The target is a bacterial 3-keto-disaccharide hydrolase domain-containing protein.

Target sequence: MRKSMICPYVPPRRFFARAKFALTAMLVFLLGGNAVANTLNFDSTPVGMPLEGWTLTKTGRGQPKWTVEADATAPSKPNVLKQSGRATFPVAIKNDSSFRDGFVEVKFKAIAGSEDRAAGIIWRAKDADNYYVVRANALEDNVVLYKTIKGVRTSLDIVGRKGGYGVSTPVASGQWHVLRCDFTGSRFKVTYDGKPIFEVEDTTIADAGMIGLWTKADSVTLFDDLAYGEVR

Starting minibinder sequence: MSKKEKKKKEEKEEIIQAINQRIDALNNMKEFYEMLIEKNPDLSSKEREEYESQIKILERMIKELRELLKLVRA

Co-folded model of the target and the binder:
């Protein structure tokens, strides 16, 4: 039986003293939940300034380069986060995040890269060597989910399919896409460009951890509108 | 699109994903050597050169598989 908990009670205006307090508390709760937990658009960091509250690092070796830049195509103008360095896996971790169950979603644009051209989101990160990642790849036209354990990445099987390698789907370079993972217990649900595309079951990393962003090799990738929090 | 054309497209995508999965396996080997280099700063010049040589071989193999993908997609 479905019961709506989203229909707020709105009393008559003539009882503002009590209704104001209850309505204010309800509005603050709704706005606080939505405003506090949800979206980073990188617009509050001036171009060329350090991105505070993040660990900008890598798995493996190399030199990641994570910069806030202006981009005329940004879904939330004017700024984006750009990865333009070369490393095994450039990784950006949001320091003040910690979730066992929740979601992570980002808009990305794959610009360049000849060895690889990818954008990923990570969750339950303990550090730059231990996390789950799902990534879209513009050279391969697929979306694949992996675990990374002690710096070694392993692709995971999709629920309902023995073997294989993620799913085939176009990942157009130079266009904005949306990649999302909802993670609850051992079950991960991947949504790409608004469409659920697969699920994975895995128990390897059970503890709460951080969310973040990911690329590979010589990928040049733009990110905007990072959203994360608990899943309802 | 006909049922025959849809099935043929799906078979092609399966082949492409099998090649991509093979590339992933080669990348896993490359990533292992990259981790060995990063986590062992005291490597001798000879050991480092050997690991770098393995990485270059793997990069070449991956590049050849990506060229094969272009032919399959054509």
């Amino acid at each position: 039986m479905r019961k709506s908990m989203i229909c707020p009670y709105v009393p008559p205006r003539r009882f503002f003293a009590r209704a104001k307090f209850a309505l204010t508390a309800m509005l603050v709760f709704l706005l606080g939940g939505n405003a506090v937990a949800n979206t980073l658009n990188f617009d509050s960091t001036p171009v060329g300034m350090p991105l505070e509250g993040w660990t900008l690092t890598k798995t493996g070796r190399g030199q990641p380069k994570w910069t806030v830049e202006a981009d005329a195509t940004a879904p939330s103008k004017p700024n984006v986060l750009k990865q333009s360095g070369r490393a095994t896996f450039p990784v950006a971790i949001k320091n003040d995040s910690s979730f066992r169950d929740g979601f992570v979603e980002v808009k990305f644009k794959a610009i360049a890269g000849s060895e690889d051209r990818a954008a990923g989101i990570i969750w339950r990160a303990k550090d730059a060597d231990n996390y789950y990642v799902v990534r879209a790849n513009a050279l391969e036209d697929n979306v694949v989910l992996y675990k990374t354990i002690k710096g070694v990445r392993t692709s995971l099987d999709i629920v309902g399919r023995k073997g294989g390698y993620g799913v085939s789907t176009p990942v157009a370079s130079g266009q904005w896409h949306v990649l999302r993972c909802d993670f609850t217990g051992s079950r991960f649900k991947v949504t790409y460009d608004g469409k659920p595309i697969f699920e994975v079951e895995d128990t390897t990393i059970a503890d709460a951890g951080m969310i973040g962003l990911w690329t590979k090799a010589d990928s040049v990738t733009l990110f905007d509108d990072l959203a994360y929090g608990e899943v309802r | 699109m006909s049922k025959k054309e849809k099935k043929k497209k799906e078979e092609k995508e399966e082949i492409i994903q099998a090649i991509n999965q093979r590339i992933d396996a080669l990348n896993n080997m490359k990533e292992f050597y990259e981790m060995l280099i990063e986590k062992n700063p005291d490597l001798s010049s000879k050991e480092r050169e050997e690991y770098e040589s393995q990485i270059k071989i793997l990069e070449r193999m991956i590049k050849e598989l990506r060229e094969l993908l272009k032919l399959v997609r054509a």

All structures here were modeled, and the effects on binding are estimates that no experiment has tested.

In round 1, Q21G left predicted affinity about the same. Gln21, in the binder's first helix, had hydrogen-bonded to the backbone of target Gly164 and rested against Tyr165, which glycine only grazed. The binder repositioned and made other contacts, including one from its Asn28 to the backbone of target Arg153, perhaps offsetting the loss. The starting design remained the template.

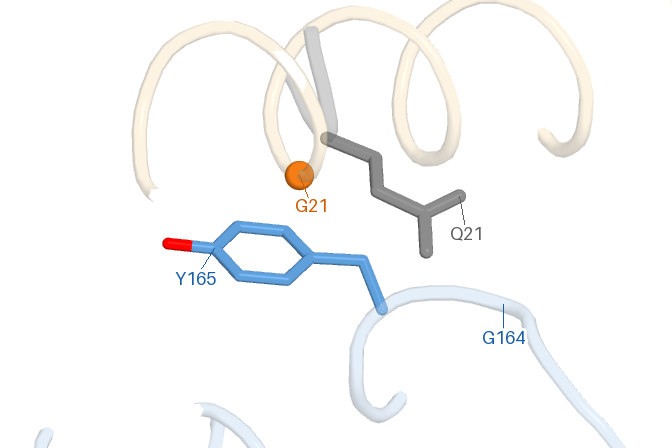
Q21G beside target Gly164 and Tyr165, with the old side chain in gray, the new in orange and target residues in blue. Dashes in these pictures mark polar contacts in a single prediction; the discussion ignores those that don't recur across predictions.

Round 2 tried N20S+E34Q+R66M, which came out far behind in the prediction. In the template, binder Asn20 lay against target Glu140 and Tyr165, Glu34 touched Arg61 and hydrogen-bonded to Thr88, and Arg66, on the second helix, formed salt bridges with Asp116 and Glu140. Methionine cannot pair with those acids, but the variant could not be placed reliably, and no single edit could be blamed.

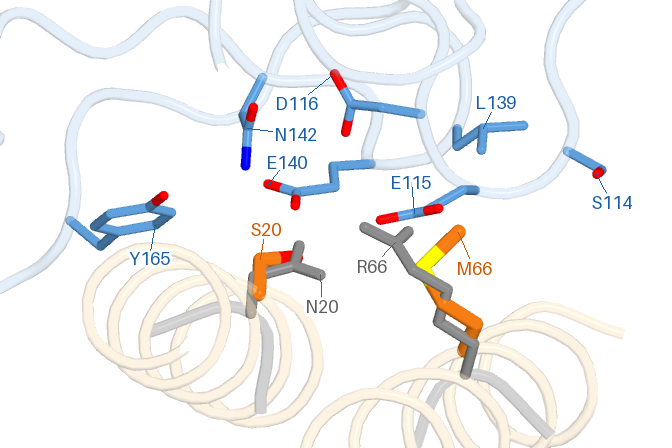
N20S and R66M overlaid on the template's pose, near target Glu115, Asp116, Glu140 and Tyr165.

D24T+R66S+R73H, in round 3, was strongly disfavored by the calculation. It removed binder Asp24's salt bridge to target Arg153, Arg66's charge pairs, and Arg73's hydrogen bonds to the backbone of target Leu139 and Glu140. No dependable binding mode emerged, plausibly because so many polar anchors were replaced together.

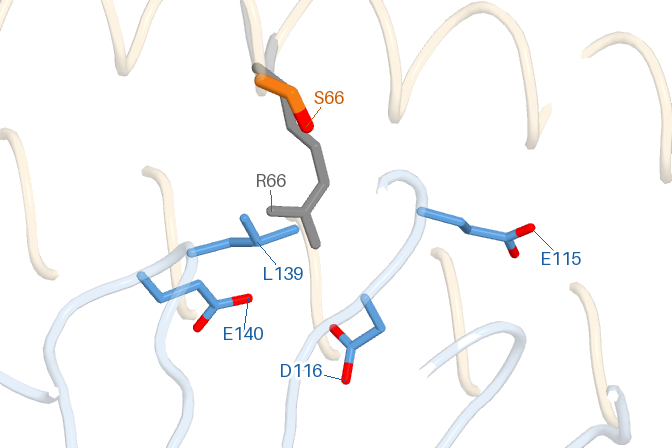
R66S overlaid on the template's pose, with target Glu115, Asp116, Leu139 and Glu140.

The predicted effect of K30D+E31A+I37L in round 4 was roughly neutral. Binder Lys30 had paired with target Glu115 while lying near the like-charged Arg86; aspartate instead faced Glu115 with a like charge. Ala31 gave up the salt bridge to target Arg153 and most of the contact with Thr88 and Phe89, while Leu37 settled against Arg61. Gains may have balanced losses, and the template was kept.

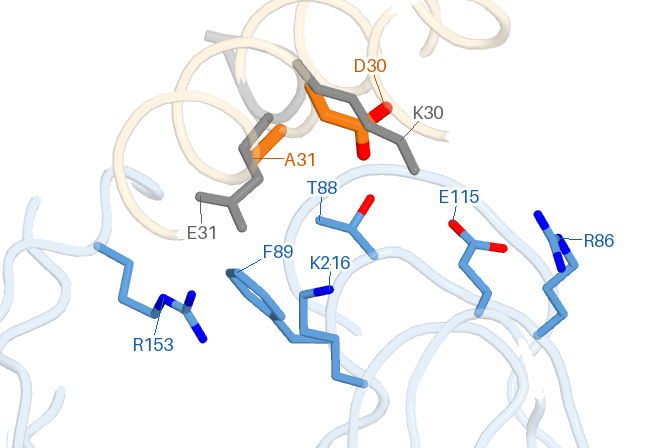
E31A and K30D among target Arg86, Thr88, Phe89, Glu115 and Arg153.

With K39A in round 5, predicted affinity decreased. Binder Lys39 had formed a salt bridge with target Asp129, whereas alanine made no lasting contact. The binder also moved, breaking its Lys30 pairing with target Glu115. This lone edit suggested that a long, positive side chain at position 39 helped hold the first helix in place.

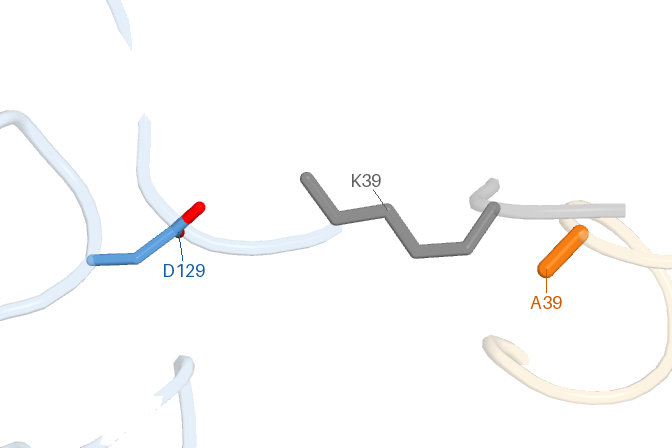
K39A and target Asp129.

Round 6 combined D24N+E31K+K39P, and the predicted effect was strongly negative. Binder Asp24 and Glu31 had both paired with target Arg153; one now became neutral and the other positive. Proline removed the link to target Asp129 and could also have distorted the helix. These remained possible causes only, as the modeling found no convincing complex.

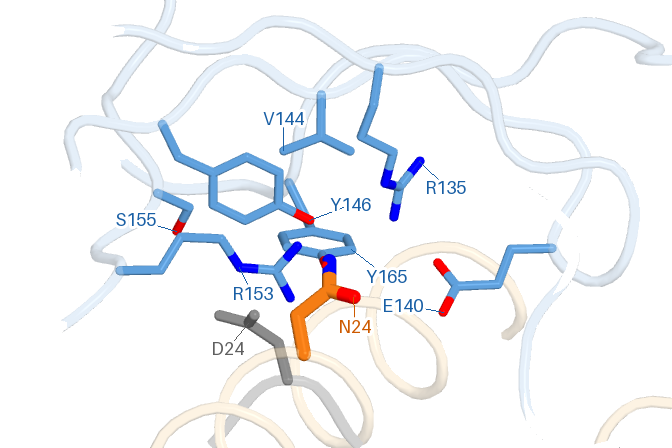
D24N overlaid on the template's pose, near target Tyr146, Arg153, Ser155 and Tyr165.

E38Q, the edit of round 7, was expected to hurt binding. Binder Glu38 had made a salt bridge with target Lys58 while lying along Gly60 and Arg61. Glutamine hydrogen-bonded to Arg61 but lost the bridge, and the binder slid enough to separate its Glu31 from target Arg153. Because the two side chains are similar in size, the negative charge was probably what mattered.

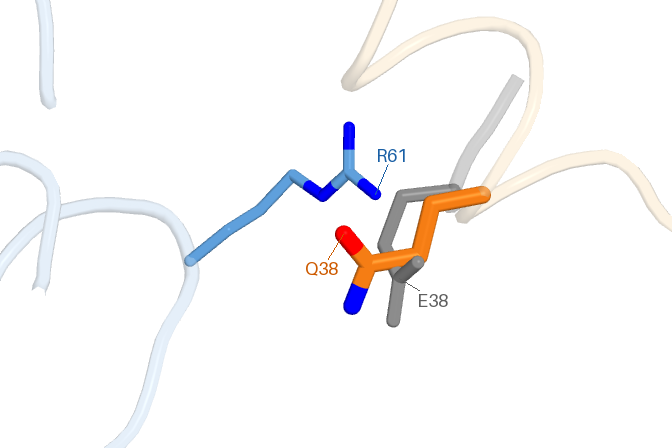
E38Q beside target Arg61, with the earlier binder overlaid on the new pose.

In round 8, K30R+E34L+R73D came out behind in the prediction. Binder Arg30 kept the salt bridge to target Glu115 but approached the positive Arg61. Leu34 still touched Arg61 but could not hydrogen-bond to Thr88, and Asp73 lost the hold that arginine had on the target backbone at Leu139 and Glu140. The binder changed position too, and the cost could not be divided among the edits.

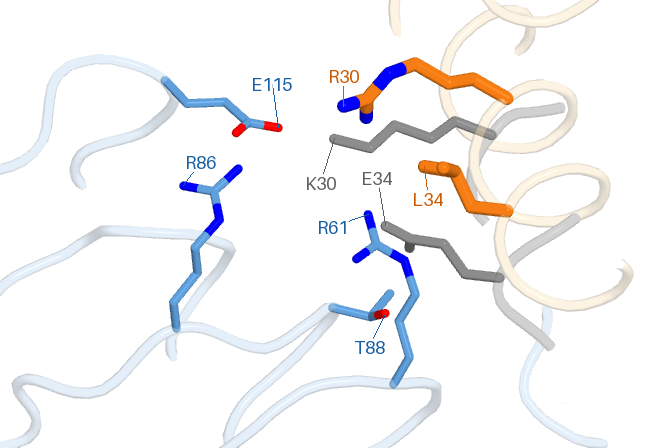
E34L and K30R with target Arg61, Arg86, Thr88 and Glu115.

The calculation disfavored R66N in round 9. Binder Arg66 had bridged to target Asp116 and Glu140 and hydrogen-bonded to the backbone of Glu115. The shorter, neutral asparagine kept none of this, and the binder was displaced. This acidic patch appeared to need both reach and positive charge, consistent with the poor predictions for the variants carrying methionine or serine here.

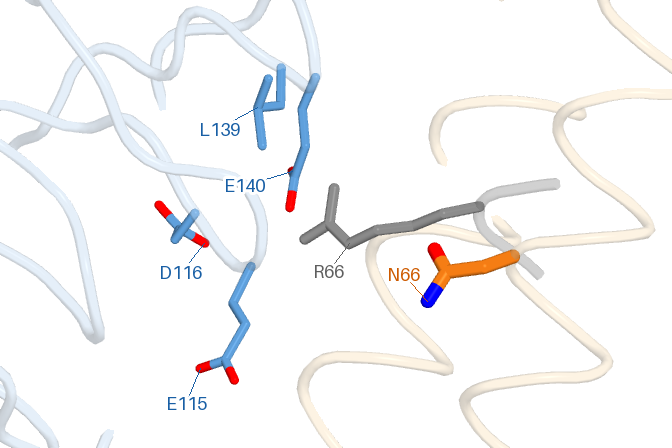
R66N facing target Glu115, Asp116, Leu139 and Glu140.

Round 10 introduced E13R, with no appreciable change in predicted affinity. Glutamate and arginine alike merely brushed target Ser168. Tolerance of a charge reversal suggested that binder position 13 sat at the fringe of the interface.

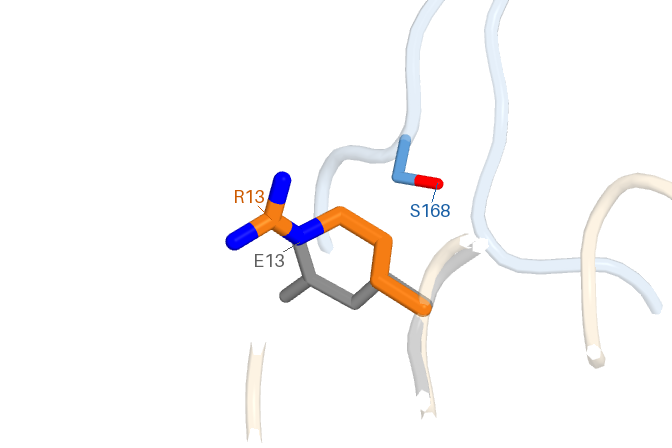
E13R near target Ser168, with the earlier binder overlaid on the new pose.

For E13A+E38Q+E52T, in round 11, the predicted effect was negative. Binder Ala13 stayed marginal, Gln38 again lost the salt bridge to target Lys58, and Thr52, on the second helix, gave up glutamate's bridge to target Arg61. Removing acids from this basic patch was the likely cause, although E38Q had been unfavorable alone and the share of E52T was unknown. The starting design was still the template.

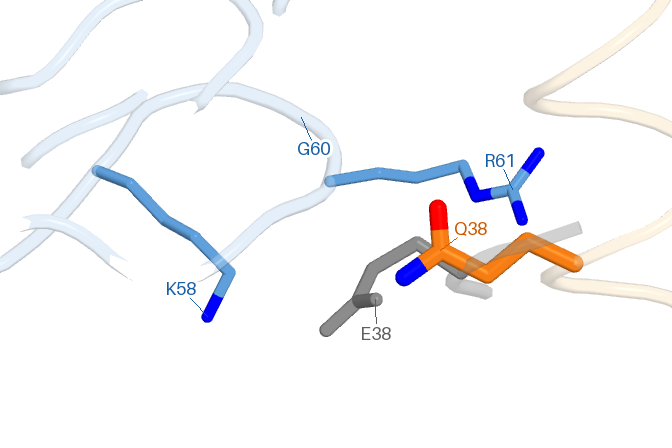
E38Q with target Lys58, Gly60 and Arg61.

N20L, in round 12, came out ahead in the prediction. Like the asparagine before it, binder Leu20 lay against target Glu140 and Tyr165. Binder Glu13 gained a hydrogen bond to target Ser168, while Gln17 and Gln21 lost theirs to Asn142 and Gly164. These exchanges did not clearly explain the gain, but a nonpolar side chain may be easier than an amide to bury beside an aromatic ring. This variant became the template.

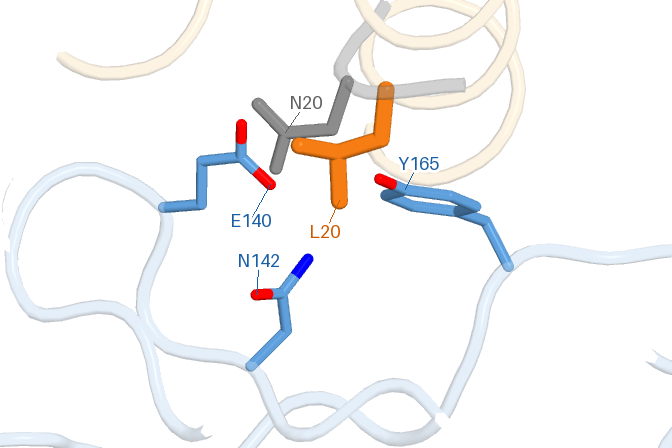
N20L beside target Glu140, Asn142 and Tyr165.

Round 13 added K7T, which was expected neither to help nor to hurt. Binder position 7, early in the first helix, had no sustained contact with the target as either lysine or threonine. The edit was not retained.

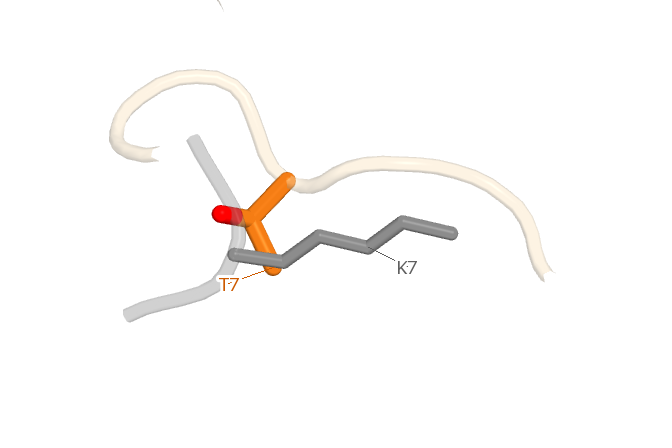
K7T, with no target residue close enough to be drawn.

Predicted affinity held about level with Q17Y in round 14. Binder Gln17 had hydrogen-bonded to the backbone of target Tyr165, and tyrosine bonded to that of Gly164 instead. A few contacts elsewhere lapsed, including binder Arg73's salt bridge to target Asp141. One backbone bond seemed to stand in for another, and Gln17 stayed.

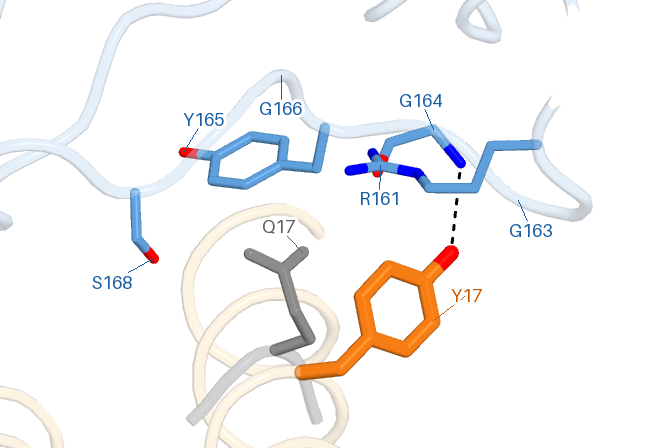
Q17Y along the target loop containing Gly164, Tyr165 and Ser168.

In round 15, Q21G+D24N+N27S ran about even with the template in the prediction. Binder Gly21 lost touch with target Gly164, Asn24 added a hydrogen bond to the Tyr165 that aspartate had leaned against, and Ser27 preserved asparagine's bond to Lys216. In this template Asp24 no longer paired with target Arg153, which may explain why its charge was dispensable. None of these edits was kept.

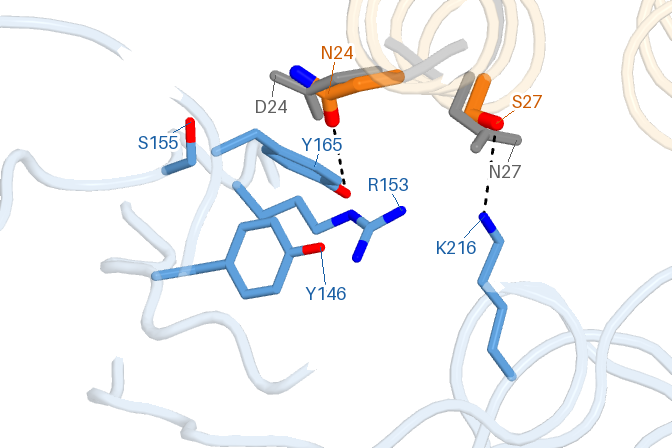
D24N and N27S near target Tyr146, Arg153, Tyr165 and Lys216.

Round 16 brought D24Y+N27D+K39R, and predicted affinity increased. Where binder Asp24 had touched only target Tyr165, Tyr24 spread across Tyr146, Ser155 and Tyr165 and hydrogen-bonded to the Ser155 backbone. Asp27 replaced a hydrogen bond to target Lys216 with salt bridges to Lys216 and Arg153, despite the nearby negative Glu140. Arg39 kept the bridge to target Asp129 and also reached the backbone of Lys150. Broader packing and added polar contacts plausibly contributed, though no edit was tested alone. All three were carried forward.

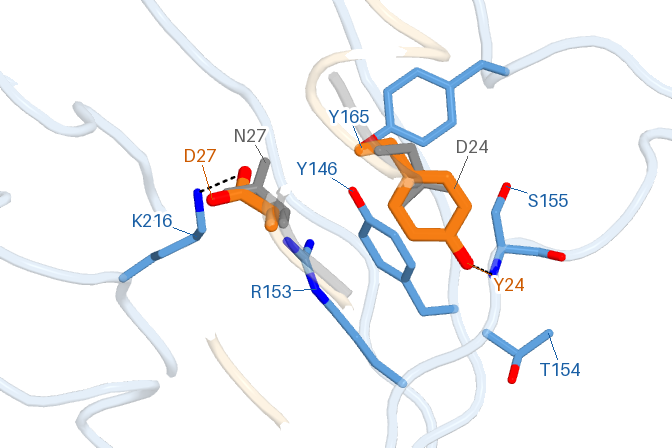
D24Y and N27D among target Tyr146, Arg153, Ser155, Tyr165 and Lys216.

The best design overall thus carried N20L+D24Y+N27D+K39R. It came out far ahead of the starting design in the prediction, and its interface was modeled with confidence.

Final sequence: MSKKEKKKKEEKEEIIQAILQRIYALDNMKEFYEMLIERNPDLSSKEREEYESQIKILERMIKELRELLKLVRA

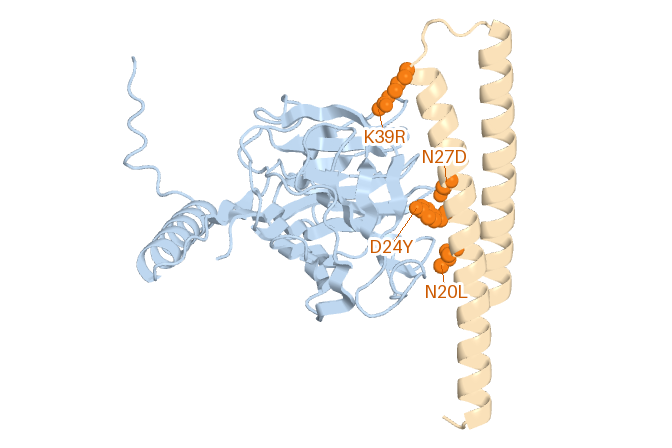
The final complex, with the target in pale blue, the binder in pale orange and the side chains that differ from the start as orange spheres.

Against this target, the predictions favored a binder that matched separate charged patches and covered the surface around target Tyr165. Single edits supported a long, positive side chain at binder position 66 for target Asp116 and Glu140, another at 39 for Asp129, an acid at 38 for Lys58, and leucine over asparagine at 20. With evidence only from a combined change, they also favored tyrosine at binder position 24 against target Tyr146 and Tyr165, aspartate at 27 for Arg153 and Lys216, and arginine at 39. Binder Glu34, Glu52 and Arg73 supplied further contacts that seemed worth keeping, though none was tested separately.

Binder positions 7, 13, 17 and 21 tolerated the edits tried, as did 30, 31 and 37 in one combination. The calculations argued against neutralizing binder positions 38, 39 or 66, and most strongly against combinations that stripped Arg66, or the positive charge at 39, along with other polar contacts.